# Minibinder design against a GIY-YIG domain-containing protein

Target, a GIY-YIG domain-containing protein from unclassified Candidatus Omnitrophota (possibly a single domain of it): MAISYLLEIENEREKYIKIGGLGRLKFKKGTYIYVGSAKRNLIHRIKRHLRKEKKYFWHIDYFLKEKQVKIKRVWKTSEEECQVAAFLSGYAETVERFGSSDCKCRGHLFYVNSQNLSSLLKRIKADEIQI

Starting binder: NEEEELKDLDDPLDAIEKAKDVATFLEKSATLAEQYGADNSRVGRRFRRTFRRARRRFLRRIAQ

Predicted complex (target, then binder):
């Protein structure tokens, strides 16, 4: 049994960032949504995302280490991770292959219009996790 | 702190064990080994022991 979570991320300025094996990718200023899931210890997973000092493994680790990149809010949903990613890909620009090496999804990081985000989150029944 | 770092290993090792194919397994394994492979602390010893177990389980699953 897995719980899907979403990281609402603000990138304060445009920058090229090396994302592990994906190479250097351009990240625009604005709001991003990252979709992940956890079978166990969701809270530990979220706390790790928030922690500055850690060894890097996931693509998201390389993005979050940047000084201008900050987690603004965290959400959870009972919707399946890849279904959430597929849904968001219809409404937002996908960062190709980001966080999707183990699935058929195009990617799990999305550049979103902040004005539309609330309605998208309601459609996937996302609930905010207080952090 | 060492306890948090030990817990940090759980999800990466699970991802390695459940990799969809050999290429993904090798990529994730190389990444984790780069971070932990030469670590002589308790964390490094835990990594080496649990990685061997995860690799064995992966290989058994793929062979089916």
């Amino acid at each position: 049994m897995a719980i899907s979570y979403l990281l609402e991320i603000e990138n304060e300025r445009e920058k090229y960032i090396k994302i592990g094996g994906l190479g250097r990718l351009k990240f625009k200023k604005g709001t991003y949504i990252y979709v992940g899931s956890a079978k166990r210890n969701l809270i530990h997973r979220i706390k790790r995302h928030l922690r500055k000092e850690k060894k890097y493994f996931w693509h998201i680790d390389y993005f979050l280490k940047e000084k201008q990149v900050k987690i603004k809010r965290v959400w959870k949903t009972s919707e399946e991770e890849c279904q959430v990613a597929a849904f968001l890909s219809g409404y937002a620009e996908t960062v190709e292959r980001f966080g999707s090496s183990d699935c058929k999804c195009r990617g799990h990081l999305f550049y979103v219009n902040s004005q539309n985000l609330s309605s998208l989150l309601k459609r996937i029944k996302a609930d905010e996790i207080q952090i | 702190n060492e306890e948090e770092e030990l817990k940090d290993l759980d999800d990466p090792l699970d991802a390695i064990e459940k990799a969809k194919d050999v290429a993904t397994f090798l990529e994730k394994s190389a990444t984790l080994a780069e971070q932990y492979g030469a670590d002589n602390s308790r964390v490094g010893r835990r990594f080496r022991r649990t990685f061997r177990r995860a690799r064995r389980r992966f290989l058994r699953r793929i062979a089916q």

All structures and binding changes described here were predicted by computer, and none was measured in the lab.

Design 1. According to the model, Pro12→Gln in the starting binder likely diminished binding. Pro12, in the binder's first helix, had rested against Phe57 and Trp58, neighbouring aromatic residues in a target loop. The variant could not be placed reliably on the target, so the contacts of Gln12 were unknown. Trading a compact nonpolar ring for a flexible polar chain may have loosened the fit in this sequence. The starting binder remained the current lead.

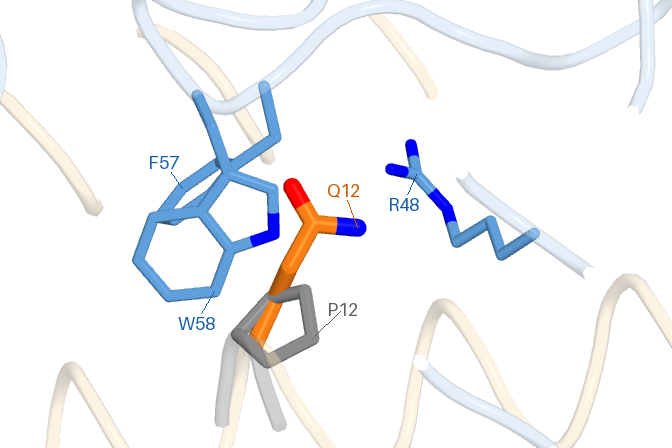
Pro12→Gln overlaid on the earlier pose near target Arg48, Phe57 and Trp58, with the old side chain in gray, the new one in orange and target residues in blue. Here and below, any dashes link polar atoms that lie close in one sampled model; the text goes by what most predictions agree on, which may be fewer bonds.

Design 2. Once Asp11→Lys was in the sequence, predicted affinity was much lower. Asp11, also in the first helix, had lain against target Arg45 and formed a salt bridge with it. No dependable complex emerged with lysine. Reversing the charge removed the arginine's partner and would have brought two positive groups together, a plausible cause of the drop. Asp11 was kept.

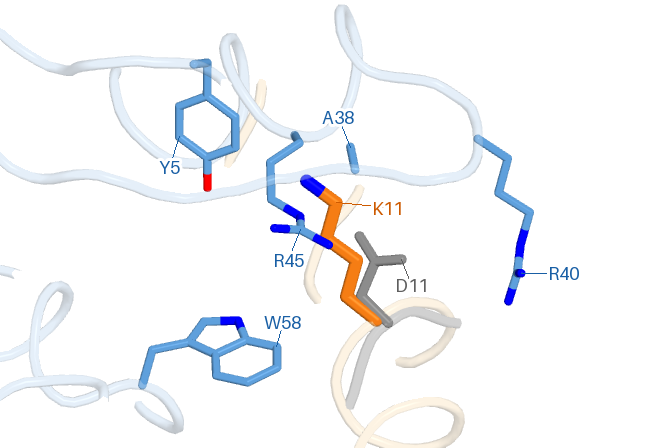
Asp11→Lys overlaid on the earlier pose, with target Arg40, Arg45 and Trp58.

Design 3. The change was Asp11→Phe, and modelled affinity for the target worsened sharply. Again the binder's placement was uncertain. Phenylalanine can stack against arginine, but it cannot replace the salt bridge to target Arg45. Since a neutral residue and a positive one both fared badly, losing the negative charge was probably a problem in itself. The change was dropped.

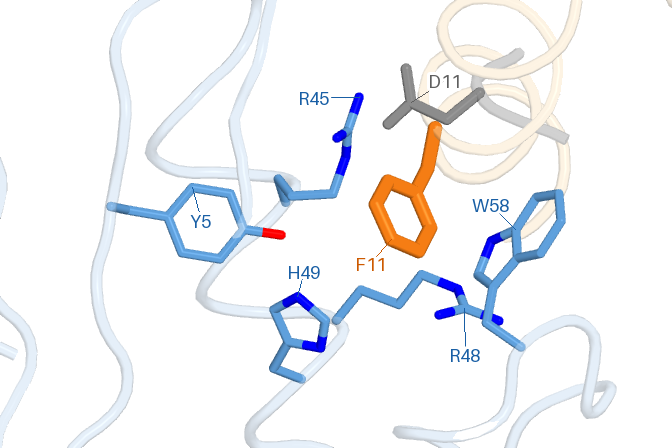
Asp11→Phe with target Arg45, Arg48, His49 and Trp58.

Design 4. When Asp8→Tyr was introduced, binding was predicted to weaken greatly. Asp8 sat one helical turn from Asp11, where it hydrogen-bonded to target His44, leaned on Arg48 and formed salt bridges with Arg48 and Arg51. The model found no convincing arrangement for the variant. A large neutral ring was presumably a poor substitute for a small carboxylate among these basic side chains. The current lead did not change.

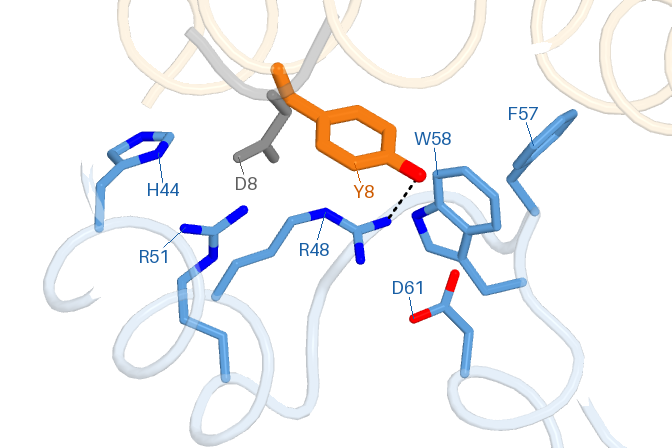
Asp8→Tyr with target His44, Arg48, Arg51 and Trp58.

Design 5. The Gln35→His variant showed a gain in predicted affinity. In the binder's second helix, Gln35 had packed against target Lys55 and Tyr56 and hydrogen-bonded to the Tyr56 backbone. His35 kept the hydrogen bond and the Lys55 contact, though not the packing on Tyr56. No added contact accounted for the gain, but a ring with fewer rotatable bonds may have held the hydrogen bond at less cost. This design became the current lead.

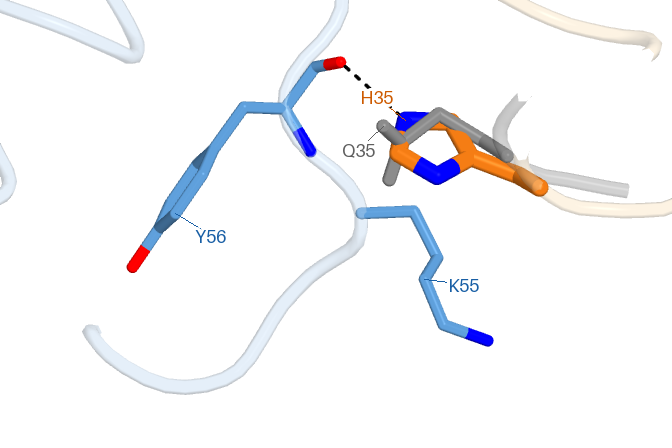
Gln35→His beside target Lys55 and Tyr56.

Design 6. The model indicated that Leu32→Ala likely diminished binding by a wide margin. Leu32, in the second helix, had packed against target Phe57, and Ala32 still reached that ring. A methyl group covers far less surface than leucine, however, so the loss probably reflected poorer burial of the phenylalanine. Leu32 stayed.

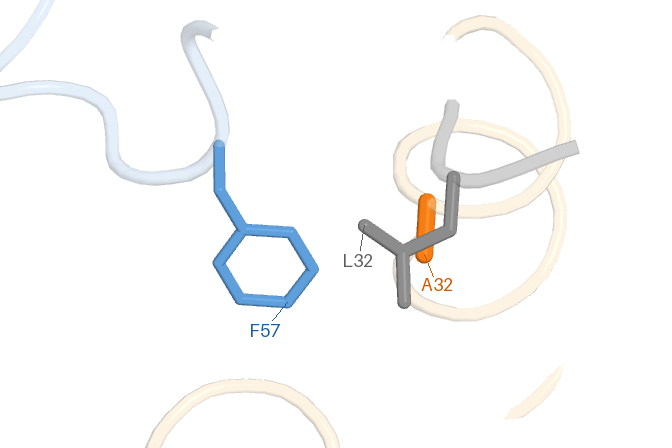
Leu32→Ala beside target Phe57.

Design 7. With Asp11→His and Lys18→Tyr both in the sequence, expected affinity was far lower. In the first helix, Asp11 had paired with target Arg45, while Lys18 had sat close to the like-charged target Lys39. The variant had no trustworthy bound structure. Tyrosine might have eased that repulsion, but histidine removed the charge facing Arg45. The result matched the earlier Asp11 replacements, although the two effects could not be separated. Neither change was carried forward.

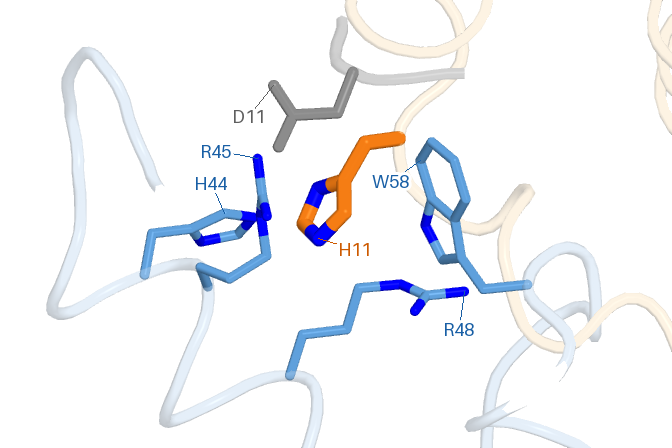
Asp11→His overlaid on the earlier pose, with target His44, Arg45, Arg48 and Trp58.

Design 8. Next came His35→Asp, for which computed affinity worsened markedly. Asp35 still touched target Lys55 but lost the hydrogen bond to the Tyr56 backbone, and a salt bridge between binder Glu4 and target Arg51 also disappeared. An acid beside a lysine looks attractive, yet none of its contacts was a salt bridge. Aspartate is short and, when charged, cannot donate a side-chain hydrogen bond, which may explain why it missed the backbone. His35 was retained.

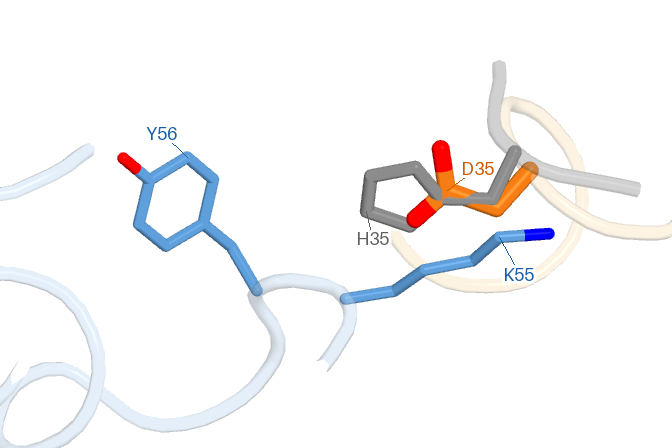
His35→Asp beside target Lys55 and Tyr56.

Design 9. When Pro12→Gln and Ile62→Arg were introduced together, binding was predicted to improve. Gln12 packed against target Phe57 but lacked proline's contact with Trp58. Position 62, in the third helix, had no persistent contact with the target before or after. Elsewhere, binder Glu4 met target His44, binder Asp14 formed a salt bridge with target Arg40, and binder Ile16 reached target Phe57. Binder Lys20 lost its hydrogen bond to the target Ser101 backbone, and binder Lys28 lost its salt bridge to target Asp102. Pro12→Gln had been unfavorable in design 1, but that sequence had neither His35 nor Arg62, so neither new change could be credited alone. Both entered the current lead.

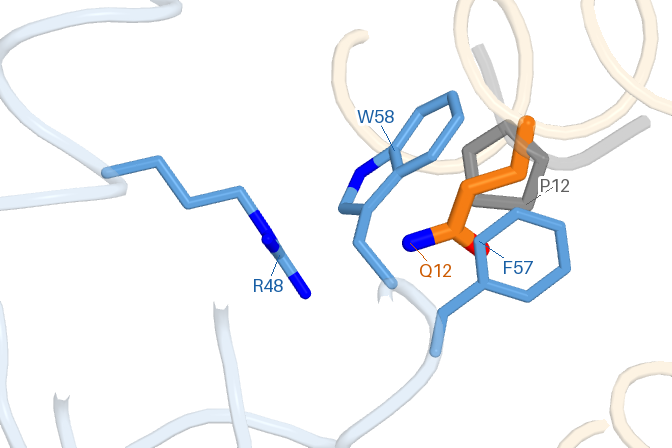
Pro12→Gln with target Arg48, Phe57 and Trp58.

Design 10. The Asp8→Asn variant showed a loss in predicted affinity. Asn8 kept the hydrogen bond to target His44 but gave up the packing on Arg48 and the salt bridges to Arg48 and Arg51. The salt bridge from binder Glu5 to target Lys55 and the contact of binder Ile16 with target Phe57 went too, while binder Lys18 no longer lay near target Lys39. Asparagine is almost the same size as aspartate, so this comparison pointed to the charge as important. Asp8 was kept.

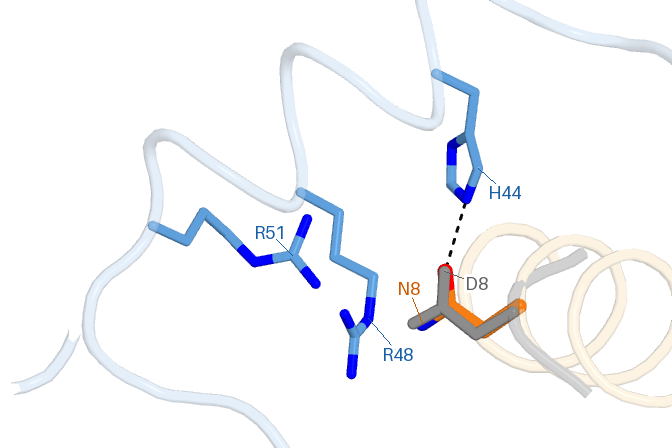
Asp8→Asn with target His44, Arg48 and Arg51.

Design 11. Going by the model, Ala15→Ile combined with Lys28→Phe likely diminished binding substantially. Ala15, in the first helix, had touched target Phe57 and Trp58, whereas Ile15 touched only Trp58. Lys28, in the second helix, had packed on target Phe57 and hydrogen-bonded to its backbone. Phe28 lost that bond but packed against target Phe57, His59 and Ser101, and binder Glu27 gained a contact with target Gly21. Crowding around the aromatic loop or the missing hydrogen bond may have outweighed the new packing, though the blame could not be assigned to either change. Both were discarded.

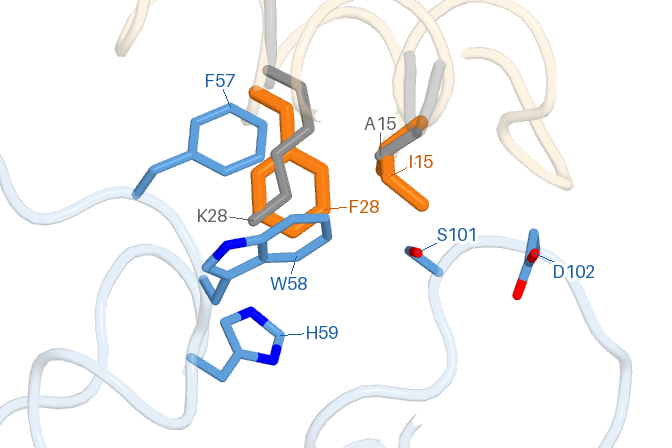
Lys28→Phe and Ala15→Ile with target Phe57, Trp58, His59 and Ser101.

Design 12. Once Asp8→Phe was in place, modelled affinity was much lower. The binder could not be positioned with confidence, and phenylalanine had no means of reproducing the hydrogen bond to target His44 or the salt bridges to Arg48 and Arg51. Both aromatic replacements here produced large drops, whereas asparagine's was more moderate. This suggested that small size and hydrogen bonding mattered alongside charge. The current lead stood.

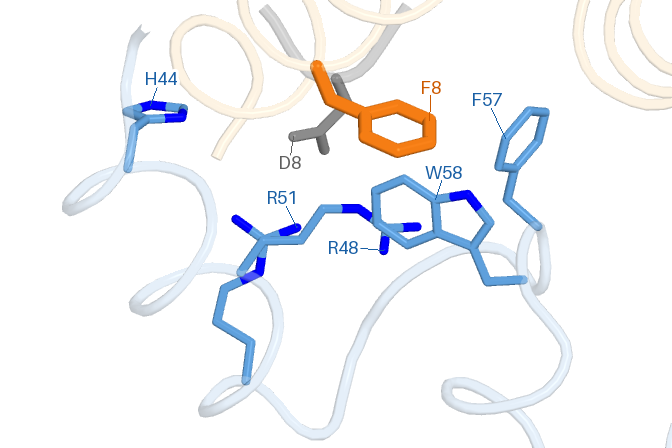
Asp8→Phe with target His44, Arg48, Arg51 and Phe57.

Design 13. The change was Lys7→Glu, and predicted affinity improved. Lys7, in the first helix, had packed against target His44, while Glu7 only grazed Asn41 and His44. Binder Glu4 gained a backbone hydrogen bond to target His44, binder Asp11 a salt bridge to target Arg40, and binder Lys20 a hydrogen bond to the target Cys103 backbone. Binder Asp8 lost its packing on target Arg48 and its bridge to Arg51, and binder Lys20 left target Asp102. With so little direct contact from Glu7, the benefit may have come from a better charge match to this arginine-rich surface. The design became the current lead.

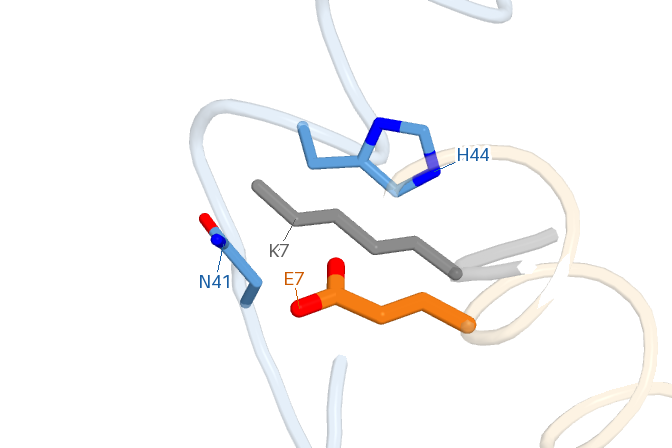
Lys7→Glu with target Asn41 and His44.

Design 14. When His35→Gln restored the starting residue, binding was expected to weaken. In the current lead, His35 packed against both target Lys55 and Tyr56. Gln35 preserved the Lys55 contact and the hydrogen bond to the Tyr56 backbone but lost the packing on Tyr56, and binder Lys20 stopped packing against target Cys103. Histidine had now been preferred over glutamine in two backgrounds. Tyr56 packing could not be the whole reason, since histidine had lacked it in design 5. His35 stayed.

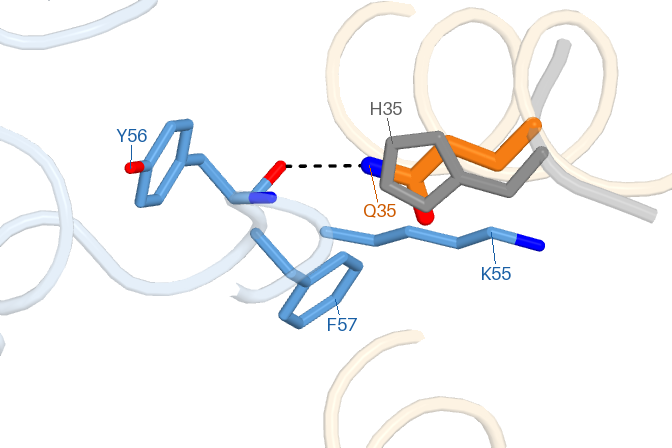
His35→Gln with target Lys55, Tyr56 and Phe57.

Design 15. The Glu4→Leu variant showed essentially no change in predicted affinity. Near the start of the first helix, Leu4 packed against target His44 and made a backbone hydrogen bond with it, just as Glu4 had. Binder Asp8 also picked up packing on that histidine. A main-chain bond does not require a particular side chain, which may explain the tolerance. With no clear gain, the current lead kept Glu4.

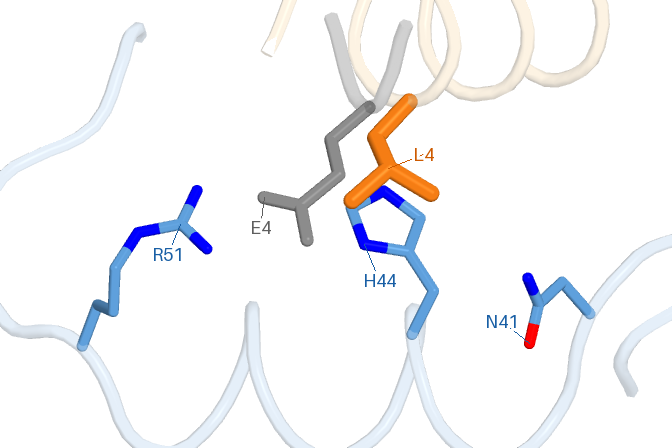
Glu4→Leu with target Asn41, His44 and Arg51.

Design 16. The model suggested that His35→Arg likely diminished binding. Arg35 maintained the hydrogen bond to the target Tyr56 backbone and the contact with Lys55, but no longer packed against Tyr56. Neighbouring binder Tyr36 also lost its contact with target Lys55. A long, positive side chain may have sat less comfortably beside that lysine than a compact, mostly neutral ring. The change was not adopted.

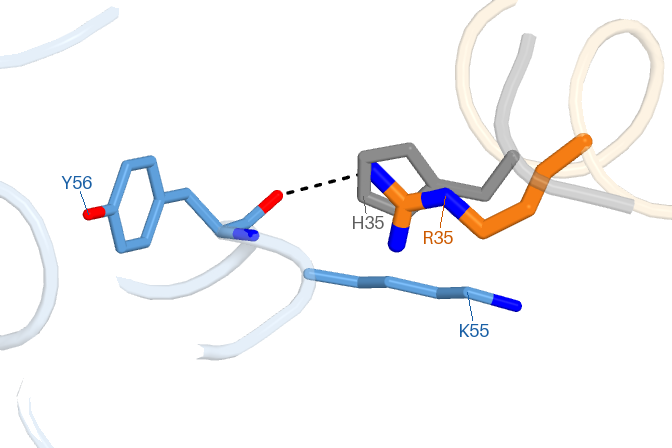
His35→Arg beside target Lys55 and Tyr56.

Design 13 was the best overall, carrying Lys7→Glu, Pro12→Gln, Gln35→His and Ile62→Arg. Its interface was modelled with confidence, and it was predicted to bind far better than the starting binder.

Final sequence: NEEEELEDLDDQLDAIEKAKDVATFLEKSATLAEHYGADNSRVGRRFRRTFRRARRRFLRRRAQ

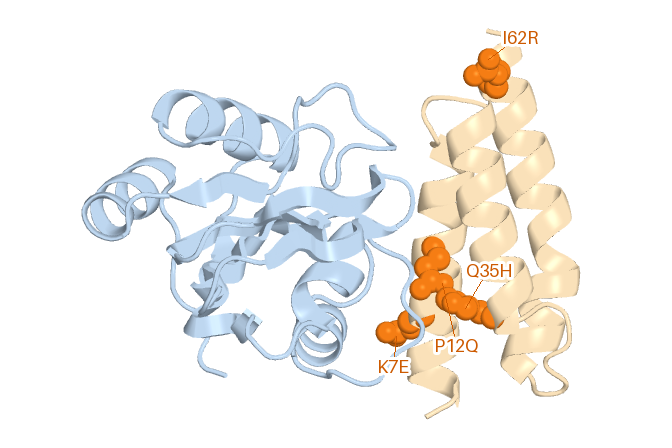
The whole final complex, with the target in pale blue, the binder in pale orange and side chains that differ from the start as orange spheres.

For this target, the predictions favored an acidic first helix facing the basic surface. Binder Asp8 engaged target His44 and Arg48, and binder Asp11 bridged target Arg40 and Arg45. Every design that replaced either aspartate fared worse, so aromatic or positive residues are best avoided there, and even asparagine fell short at position 8. Binder Glu5, paired with target Lys55, and binder Asp14, paired with target Lys39 and Arg40, extended the pattern but were never varied. Glutamate was preferred to lysine at position 7, while position 4 accepted glutamate or leucine.

The predictions also favored a close fit around target Phe57 and Trp58, supplied by binder Gln12, Ala15, Ile16, Lys28, Thr31 and Leu32. Position 32 called for more hydrophobic bulk than alanine offers, yet placing larger hydrophobic residues at 15 and 28 together was unfavorable. Gln12 was supported only in the company of His35 and Arg62. At position 35 the modelled preference was for histidine, a compact side chain able to hydrogen-bond to the target Tyr56 backbone while lying against Lys55. Glutamine and arginine were poorer choices, and aspartate was the one most clearly to avoid.